# Editing a minibinder against a Sphaerochaeta FMN-binding domain-containing protein

The target was an FMN-binding domain-containing protein from Sphaerochaeta.

Target sequence: MIILIIAGQITFKRVQRNLEGLKDLSVVTPPLSSIKDGTYEGGFAMFPVKVKVAATIKEGTISDLQLLEHRSGQGQPAEAILASVLTEQKLDVDTISGATYSSIVILKAIEDAMKKAQ

Starting binder sequence: NEEEEKALEALEKFKNVLLTIKNNMEKQGQDEEDIKKVVKNGESIIRVGEKFIDDGEYKAAKVLLEKFKALFQEMFQ

Here is the predicted structure of the unmutated complex.
Amino acid sequence: MIILIIAGQITFKRVQRNLEGLKDLSVVTPPLSSIKDGTYEGGFAMFPVKVKVAATIKEGTISDLQLLEHRSGQGQPAEAILASVLTEQKLDVDTISGATYSSIVILKAIEDAMKKAQ
Amino acid sequence: NEEEEKALEALEKFKNVLLTIKNNMEKQGQDEEDIKKVVKNGESIIRVGEKFIDDGEYKAAKVLLEKFKALFQEMFQ
């Protein structure tokens, strides 16, 4: 009983902190030219959003991005952020109006995939 | 849209669970400060859920609200 209440409050406060600090989060684009051709998986979670992505690198460019697993970040906002990354070839893209939380989680998952590819 | 409707439904269901818990605690004669803390925590969850909905994060709102509905039901019912 008490342990469940404390865990719930900790989780809730973490969500509040994430929402308040959302604009202060940064996503770093690794040097694409340093990444070997291939498909790399990455993931990231900030409750209630959890994302798993596959990023395909060909000749120093991001050729494809796919959401493999998604608890709460799929749909029109997710498609828009993936398209922005593919068009701009960087992770520090403008987040989707009205979906900033999910956009950051998706971008962090792509960042994770690319860091693994280094 | 369908995702917005599901998020609003989750919000309504959580509000109903919170009200039921509040009423049951009052009928049981539980300490007024304990009831106040439960209600305040529930209202804070509602506000965060509403923030997600206002931001167009409908699936995120649904996941959050359903999680806390389940936790409140387990702890208080």

All structures and outcomes here were computed from models of the binding interface, and none was measured.

## The binder's 56–57 loop and neighboring helices

Round 1 changed the binder's glutamate 57 to glutamine, leucine 64 to isoleucine and glutamate 74 to lysine. The result was a predicted loss against the starting design. Glu57, in the loop between helices 2 and 3, had hydrogen-bonded to the target's backbone from Thr100 to Ser102 and to the Ser102 side chain. In helix 3, Leu64 had rested against the target's Val15 and Pro48, and Glu74 against its Leu4. The variant could not be placed reliably, so its contacts were unknown. Glutamine lacks the charge that suits backbone NH groups, one possible cause among several.

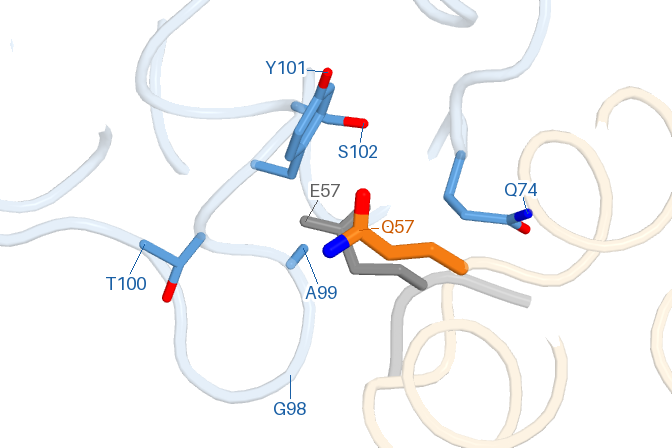
Binder glutamate 57 to glutamine near target Gln74 and Gly98 through Ser102, with the old side chain gray, the new one orange and target residues blue. Each close-up shows one of several predicted models, with close polar atoms joined by dashes; the text counts only contacts that most of the models share.

In round 2, binder glutamate 57 went to serine and leucine 64 to arginine. Predicted binding was reduced, and the binder's position was uncertain. Serine may have been too short to replace the glutamate's hydrogen bonds, while arginine put a charge where leucine had met a nonpolar patch.

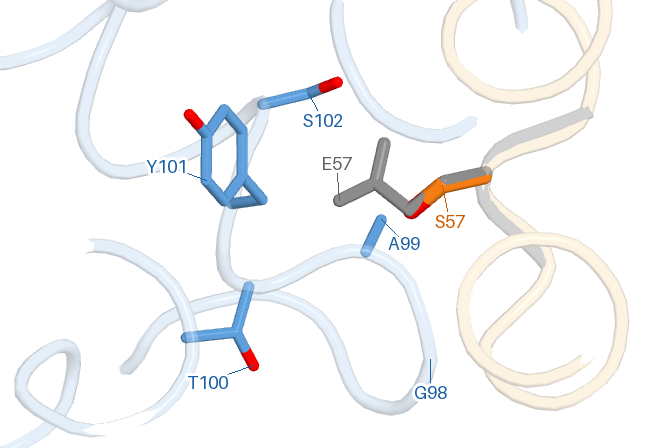
Binder glutamate 57 to serine, with the variant laid onto the earlier pose, beside target Gly98 through Ser102.

Round 3 combined asparagine 41 to glutamine, phenylalanine 52 to alanine and lysine 59 to arginine, and was predicted to be deleterious. No dependable complex emerged. Binder Asn41 had only grazed the target's Gln9, and Lys59 had lain against its Ser72. Phe52, in helix 2, had nestled among the target's Val15, Leu19, Pro48 and Tyr101, which made removal of its ring the likeliest cause.

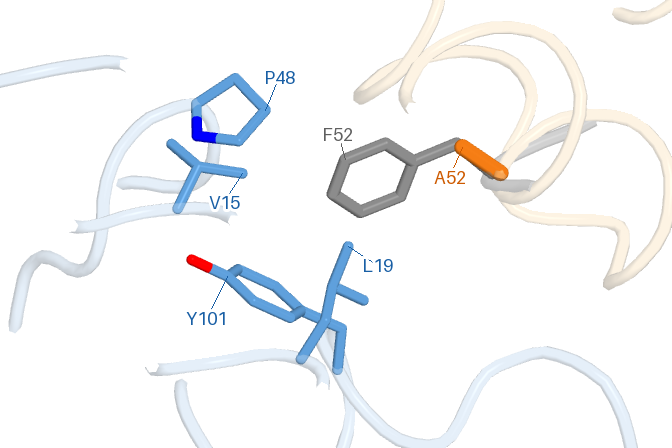
Binder phenylalanine 52 to alanine, with the variant laid onto the earlier pose, among target Val15, Leu19, Pro48 and Tyr101.

Round 4 changed valine 48 to isoleucine, valine 63 to aspartate and phenylalanine 68 to tyrosine. This brought a predicted loss, with no trustworthy placement. Binder Val48 had contacted the target's Phe12, Val63 its Pro48 and Arg71, and Phe68 its Gly8 and Phe12. Burying a carboxylate or hydroxyl in these largely nonpolar spots could have been costly.

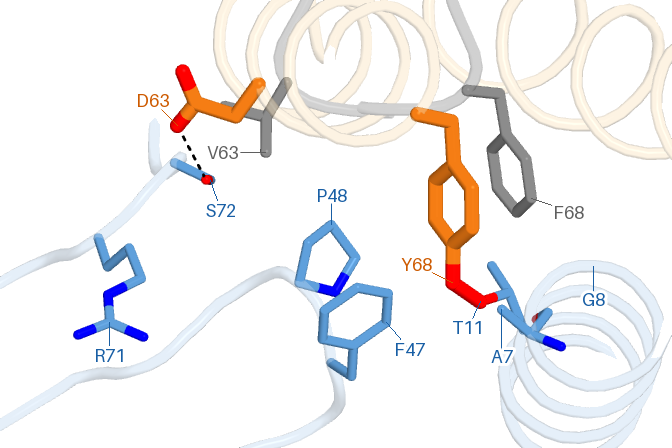
Binder phenylalanine 68 to tyrosine and valine 63 to aspartate, with target Ala7, Gly8, Thr11, Phe47, Pro48, Arg71 and Ser72.

## Helix 3 and its partners in helix 2

Round 5 paired lysine 59 to glutamate with methionine 75 to isoleucine, for a large predicted gain. Both binder positions kept their partners: the target's Ser72 for residue 59, and its Met1, Leu4 and Ile5 for residue 75. Elsewhere, binder Val63 picked up target Phe47, and binder Leu71 reached target Leu4. The stiffer isoleucine or the reversed charge may have seated helix 3 better, but their effects could not be separated. Both edits entered the running best.

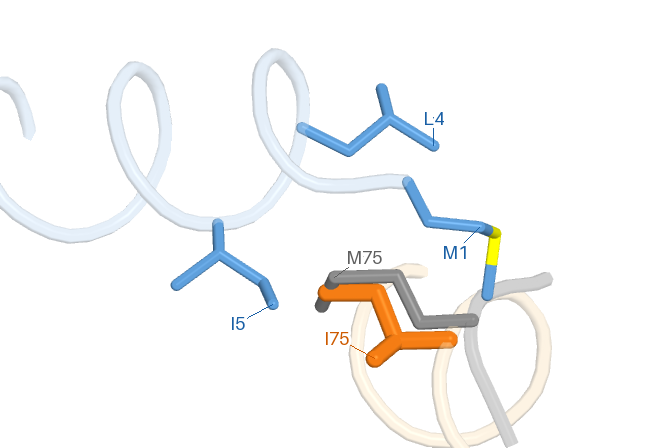
Binder methionine 75 to isoleucine beside target Met1, Leu4 and Ile5.

Round 6 changed leucine 64 to methionine and glutamate 74 to aspartate. Predicted binding was sharply reduced, and the binder adopted a different pose. Binder residue 64 lost the target's Val15 and found no lasting partner. Residue 74, previously just brushing the target's Met1 and Leu4, now hydrogen-bonded to its Gln16 and Tyr101 and lay near the like charge of its Glu20. The new hydrogen bonds apparently did not make up for leaving the earlier arrangement.

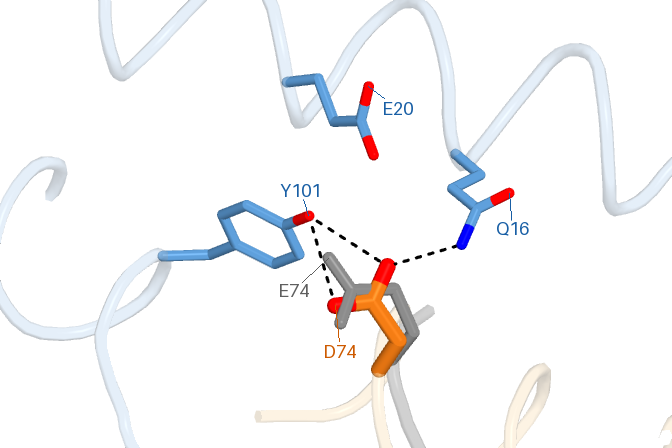
Binder glutamate 74 to aspartate, with the old binder laid onto the new pose, near target Gln16, Glu20 and Tyr101.

Valine 48 to serine and valine 63 to alanine made up round 7 and gave a large predicted loss. The model could not settle on a placement. The binder's Val48 had covered target Phe12, and its Val63 had covered target Phe47 and Pro48. Smaller side chains probably left these hydrophobic surfaces poorly covered.

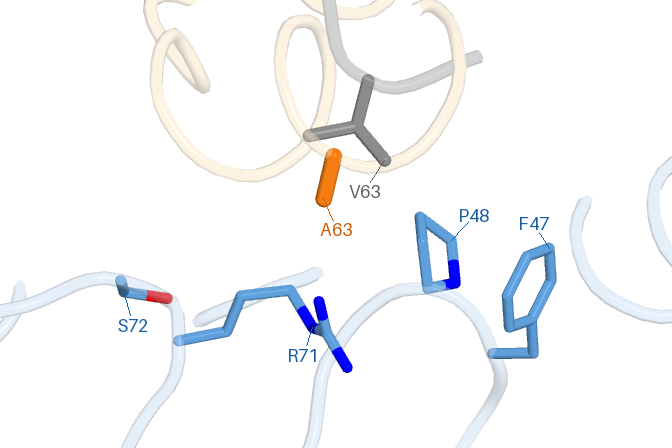
Binder valine 63 to alanine near target Phe47, Pro48, Arg71 and Ser72.

Round 8, phenylalanine 52 to tyrosine with phenylalanine 68 to leucine, was predicted to be strongly deleterious. Its binding geometry was unresolved. Tyrosine added a hydroxyl that may not have fitted the site between target Val15, Leu19, Pro48 and Tyr101. Leucine removed the flat ring that had lain along target Gly8, Thr11 and Phe12, where glycine's lack of a side chain leaves room for a bulky partner.

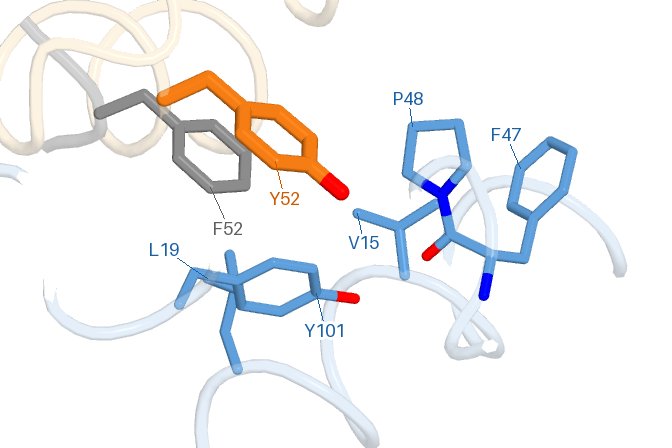
Binder phenylalanine 52 to tyrosine among target Val15, Leu19, Phe47, Pro48 and Tyr101.

Round 9 changed valine 48 to isoleucine, glutamate 59 to tyrosine and isoleucine 75 to methionine. Predicted binding was reduced. Binder Ile48 added target Gln16 to its contact with Phe12, and Tyr59 added target Arg71 alongside Ser72. Met75 kept the same partners as isoleucine, but binder Leu71 lost target Leu4. Touching more of the target was not enough, and the contacts did not identify the cause.

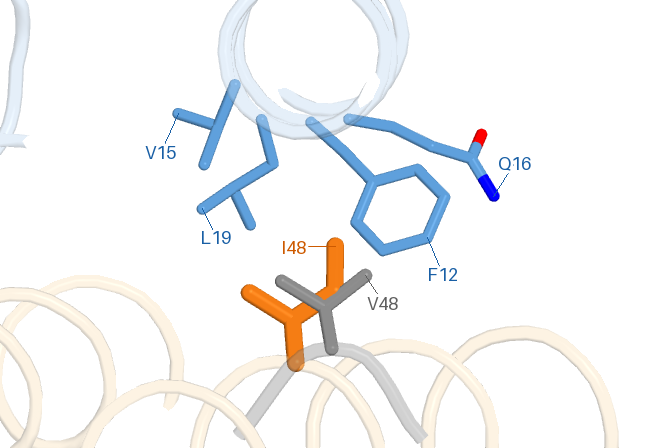
Binder valine 48 to isoleucine beside target Phe12, Val15, Gln16 and Leu19.

In round 10, isoleucine 45 to valine, alanine 60 to glutamate and isoleucine 75 to methionine produced a large predicted loss and no credible pose. Binder Ile45 had leaned on target Phe12, and Ile75 on the target's N-terminal residues. Ala60 had sat at the edge of contact with target Pro48, Val49 and Ser72, so a long, charged replacement may have crowded that space.

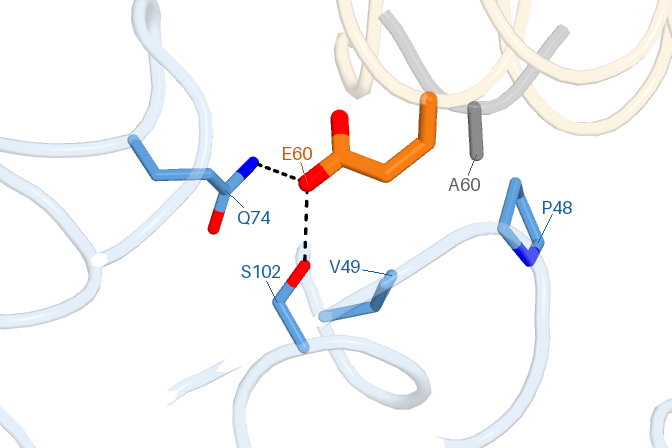
Binder alanine 60 to glutamate near target Pro48, Val49, Gln74 and Ser102.

Round 11 combined phenylalanine 68 to leucine, glutamate 74 to arginine and isoleucine 75 to methionine. Together they were predicted to be deleterious. Binder Leu68 kept target Gly8 and Phe12 but lost Thr11, and Met75 lost target Met1, while Arg74 settled against target Leu4. Binder Leu64 and Leu71 also let go of target Val15 and Leu4, respectively, suggesting a looser fit along helix 3.

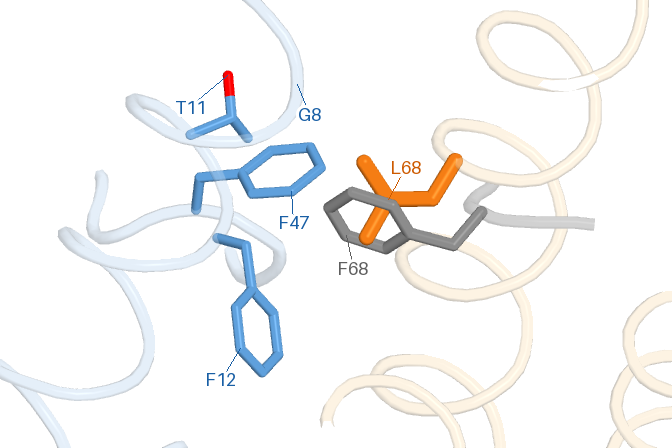
Binder phenylalanine 68 to leucine beside target Gly8, Thr11, Phe12 and Phe47.

Round 12 changed leucine 64 to isoleucine, phenylalanine 68 to leucine and glutamate 74 to phenylalanine. Predicted binding was greatly reduced, and the complex was too uncertain to read. Binder Glu74 had been peripheral, whereas Leu64 and Phe68 had met the target helix from Gly8 to Val15. All the replacements were hydrophobic, hinting that shape mattered here as well.

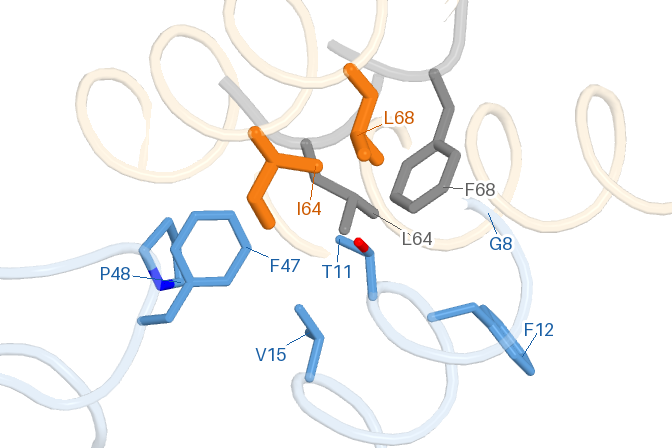
Binder leucine 64 to isoleucine and phenylalanine 68 to leucine, with target Gly8, Thr11, Phe12, Val15, Phe47 and Pro48.

## The target's N-terminal helix

Round 13 changed the binder's asparagine 41 to phenylalanine, serine 44 to lysine and isoleucine 75 to tyrosine. Predicted binding was improved. Where Asn41 had skimmed target Gln9, Phe41 lay against both Gln9 and Phe12, and Lys44 kept serine's contact with Phe12. Tyr75 retained only target Met1 in this model, and binder Leu71 lost target Leu4. Fuller burial of the Phe12 ring was a plausible explanation, though no edit was tested alone. All three were carried forward.

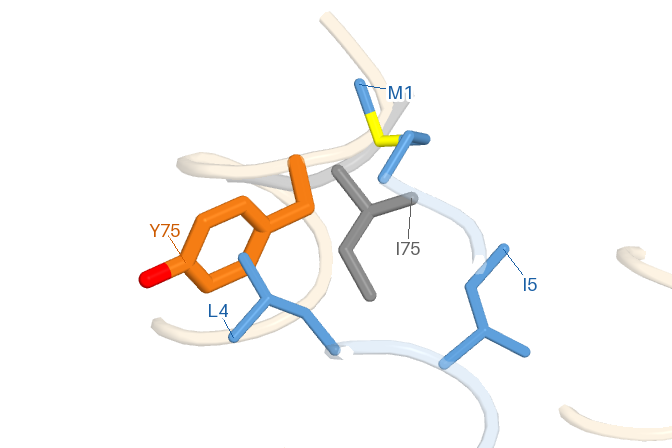
Binder isoleucine 75 to tyrosine near target Met1, Leu4 and Ile5.

## The binder's loop and outer surface

Round 14 made the edits glutamate 2 to leucine, glutamate 33 to lysine and glutamate 57 to aspartate, and was predicted to be beneficial. Binder positions 2 and 33 had no persistent target partner before or after. Asp57 kept the contact with target Ala99 and the hydrogen bonds to Ser102's backbone and side chain, but gave up target Tyr101. A shorter carboxylate may have held this site with less flexibility, although the distant edits, which made the binder less negative, could also have contributed. This variant became the running best.

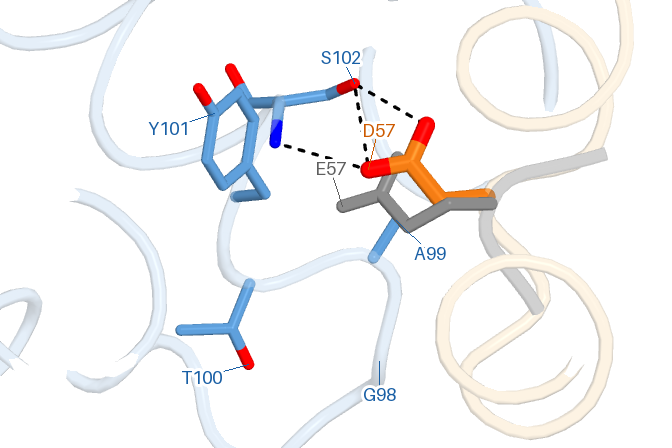
Binder glutamate 57 to aspartate beside target Gly98 through Ser102.

Round 15 paired aspartate 34 to glutamate with glycine 56 to glutamate, leaving predicted binding essentially unchanged. Binder residue 34 stayed clear of the target, and residue 56 traded a glancing contact with target Ala99 for one with Pro77. Binder Leu71 regained target Leu4 without evident benefit. Neither edit was kept.

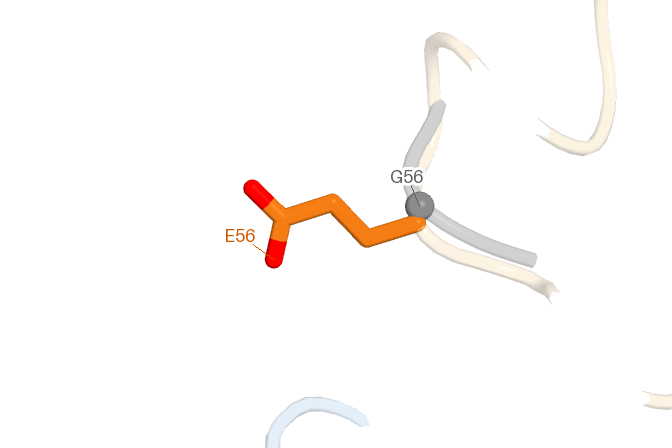
Binder glycine 56 to glutamate, with no target residue close enough to draw.

Round 16, glutamate 9 to lysine with glycine 56 to glutamate, was predicted to be neutral. Binder residue 9 remained outside the interface, and Glu56 only brushed target Ala99, as glycine had. Both side chains probably faced solvent, and the running best stood.

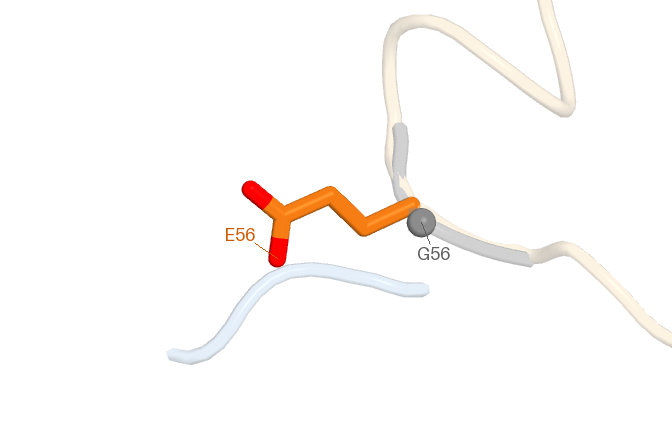
Binder glycine 56 to glutamate, with no target residue within drawing range.

## What the predictions favor

The overall best came from round 14, with a confidently modelled interface and a large predicted gain over the start. It carried Leu2, Lys33, Phe41, Lys44, Asp57, Glu59 and Tyr75.

Final binder sequence: NLEEEKALEALEKFKNVLLTIKNNMEKQGQDEKDIKKVVKFGEKIIRVGEKFIDDGDYEAAKVLLEKFKALFQEYFQ

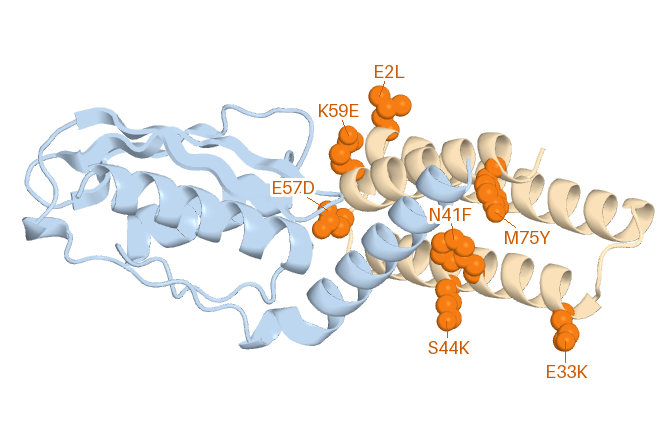
The whole final complex, with the target pale blue, the binder pale orange and side chains that differ from the start as orange spheres.

Because edits always came in groups, preferences at single positions remained inferences. The predictions favored hydrophobic cover for the target's Phe12, supplied by binder Phe41, Ile45, Val48 and Phe68, with Lys44 alongside. They favored phenylalanine at binder position 52, among target Val15, Leu19, Pro48 and Tyr101, with valine at 63 and leucine at 64 over the adjoining nonpolar patch. Binder Lys67 lay against target Phe47. At the target's N-terminus, isoleucine or tyrosine at binder position 75 accompanied predicted gains, and in the final model Tyr75, Leu71 and Phe76 all met target Ile5.

The polar anchor was the target's Ala99 to Ser102 stretch, where the predictions favored a carboxylate at binder position 57, aspartate in the best design, supported by hydrogen bonds from binder Asp55. Binder positions 9, 34 and 56 appeared tolerant of the edits tried.

The predictions argued against removing the charge at binder position 57, replacing Phe52, Phe68 or Leu64 even with similar residues, shrinking the side chains at 45, 48 or 63, and placing charges at 60, 63 or 64.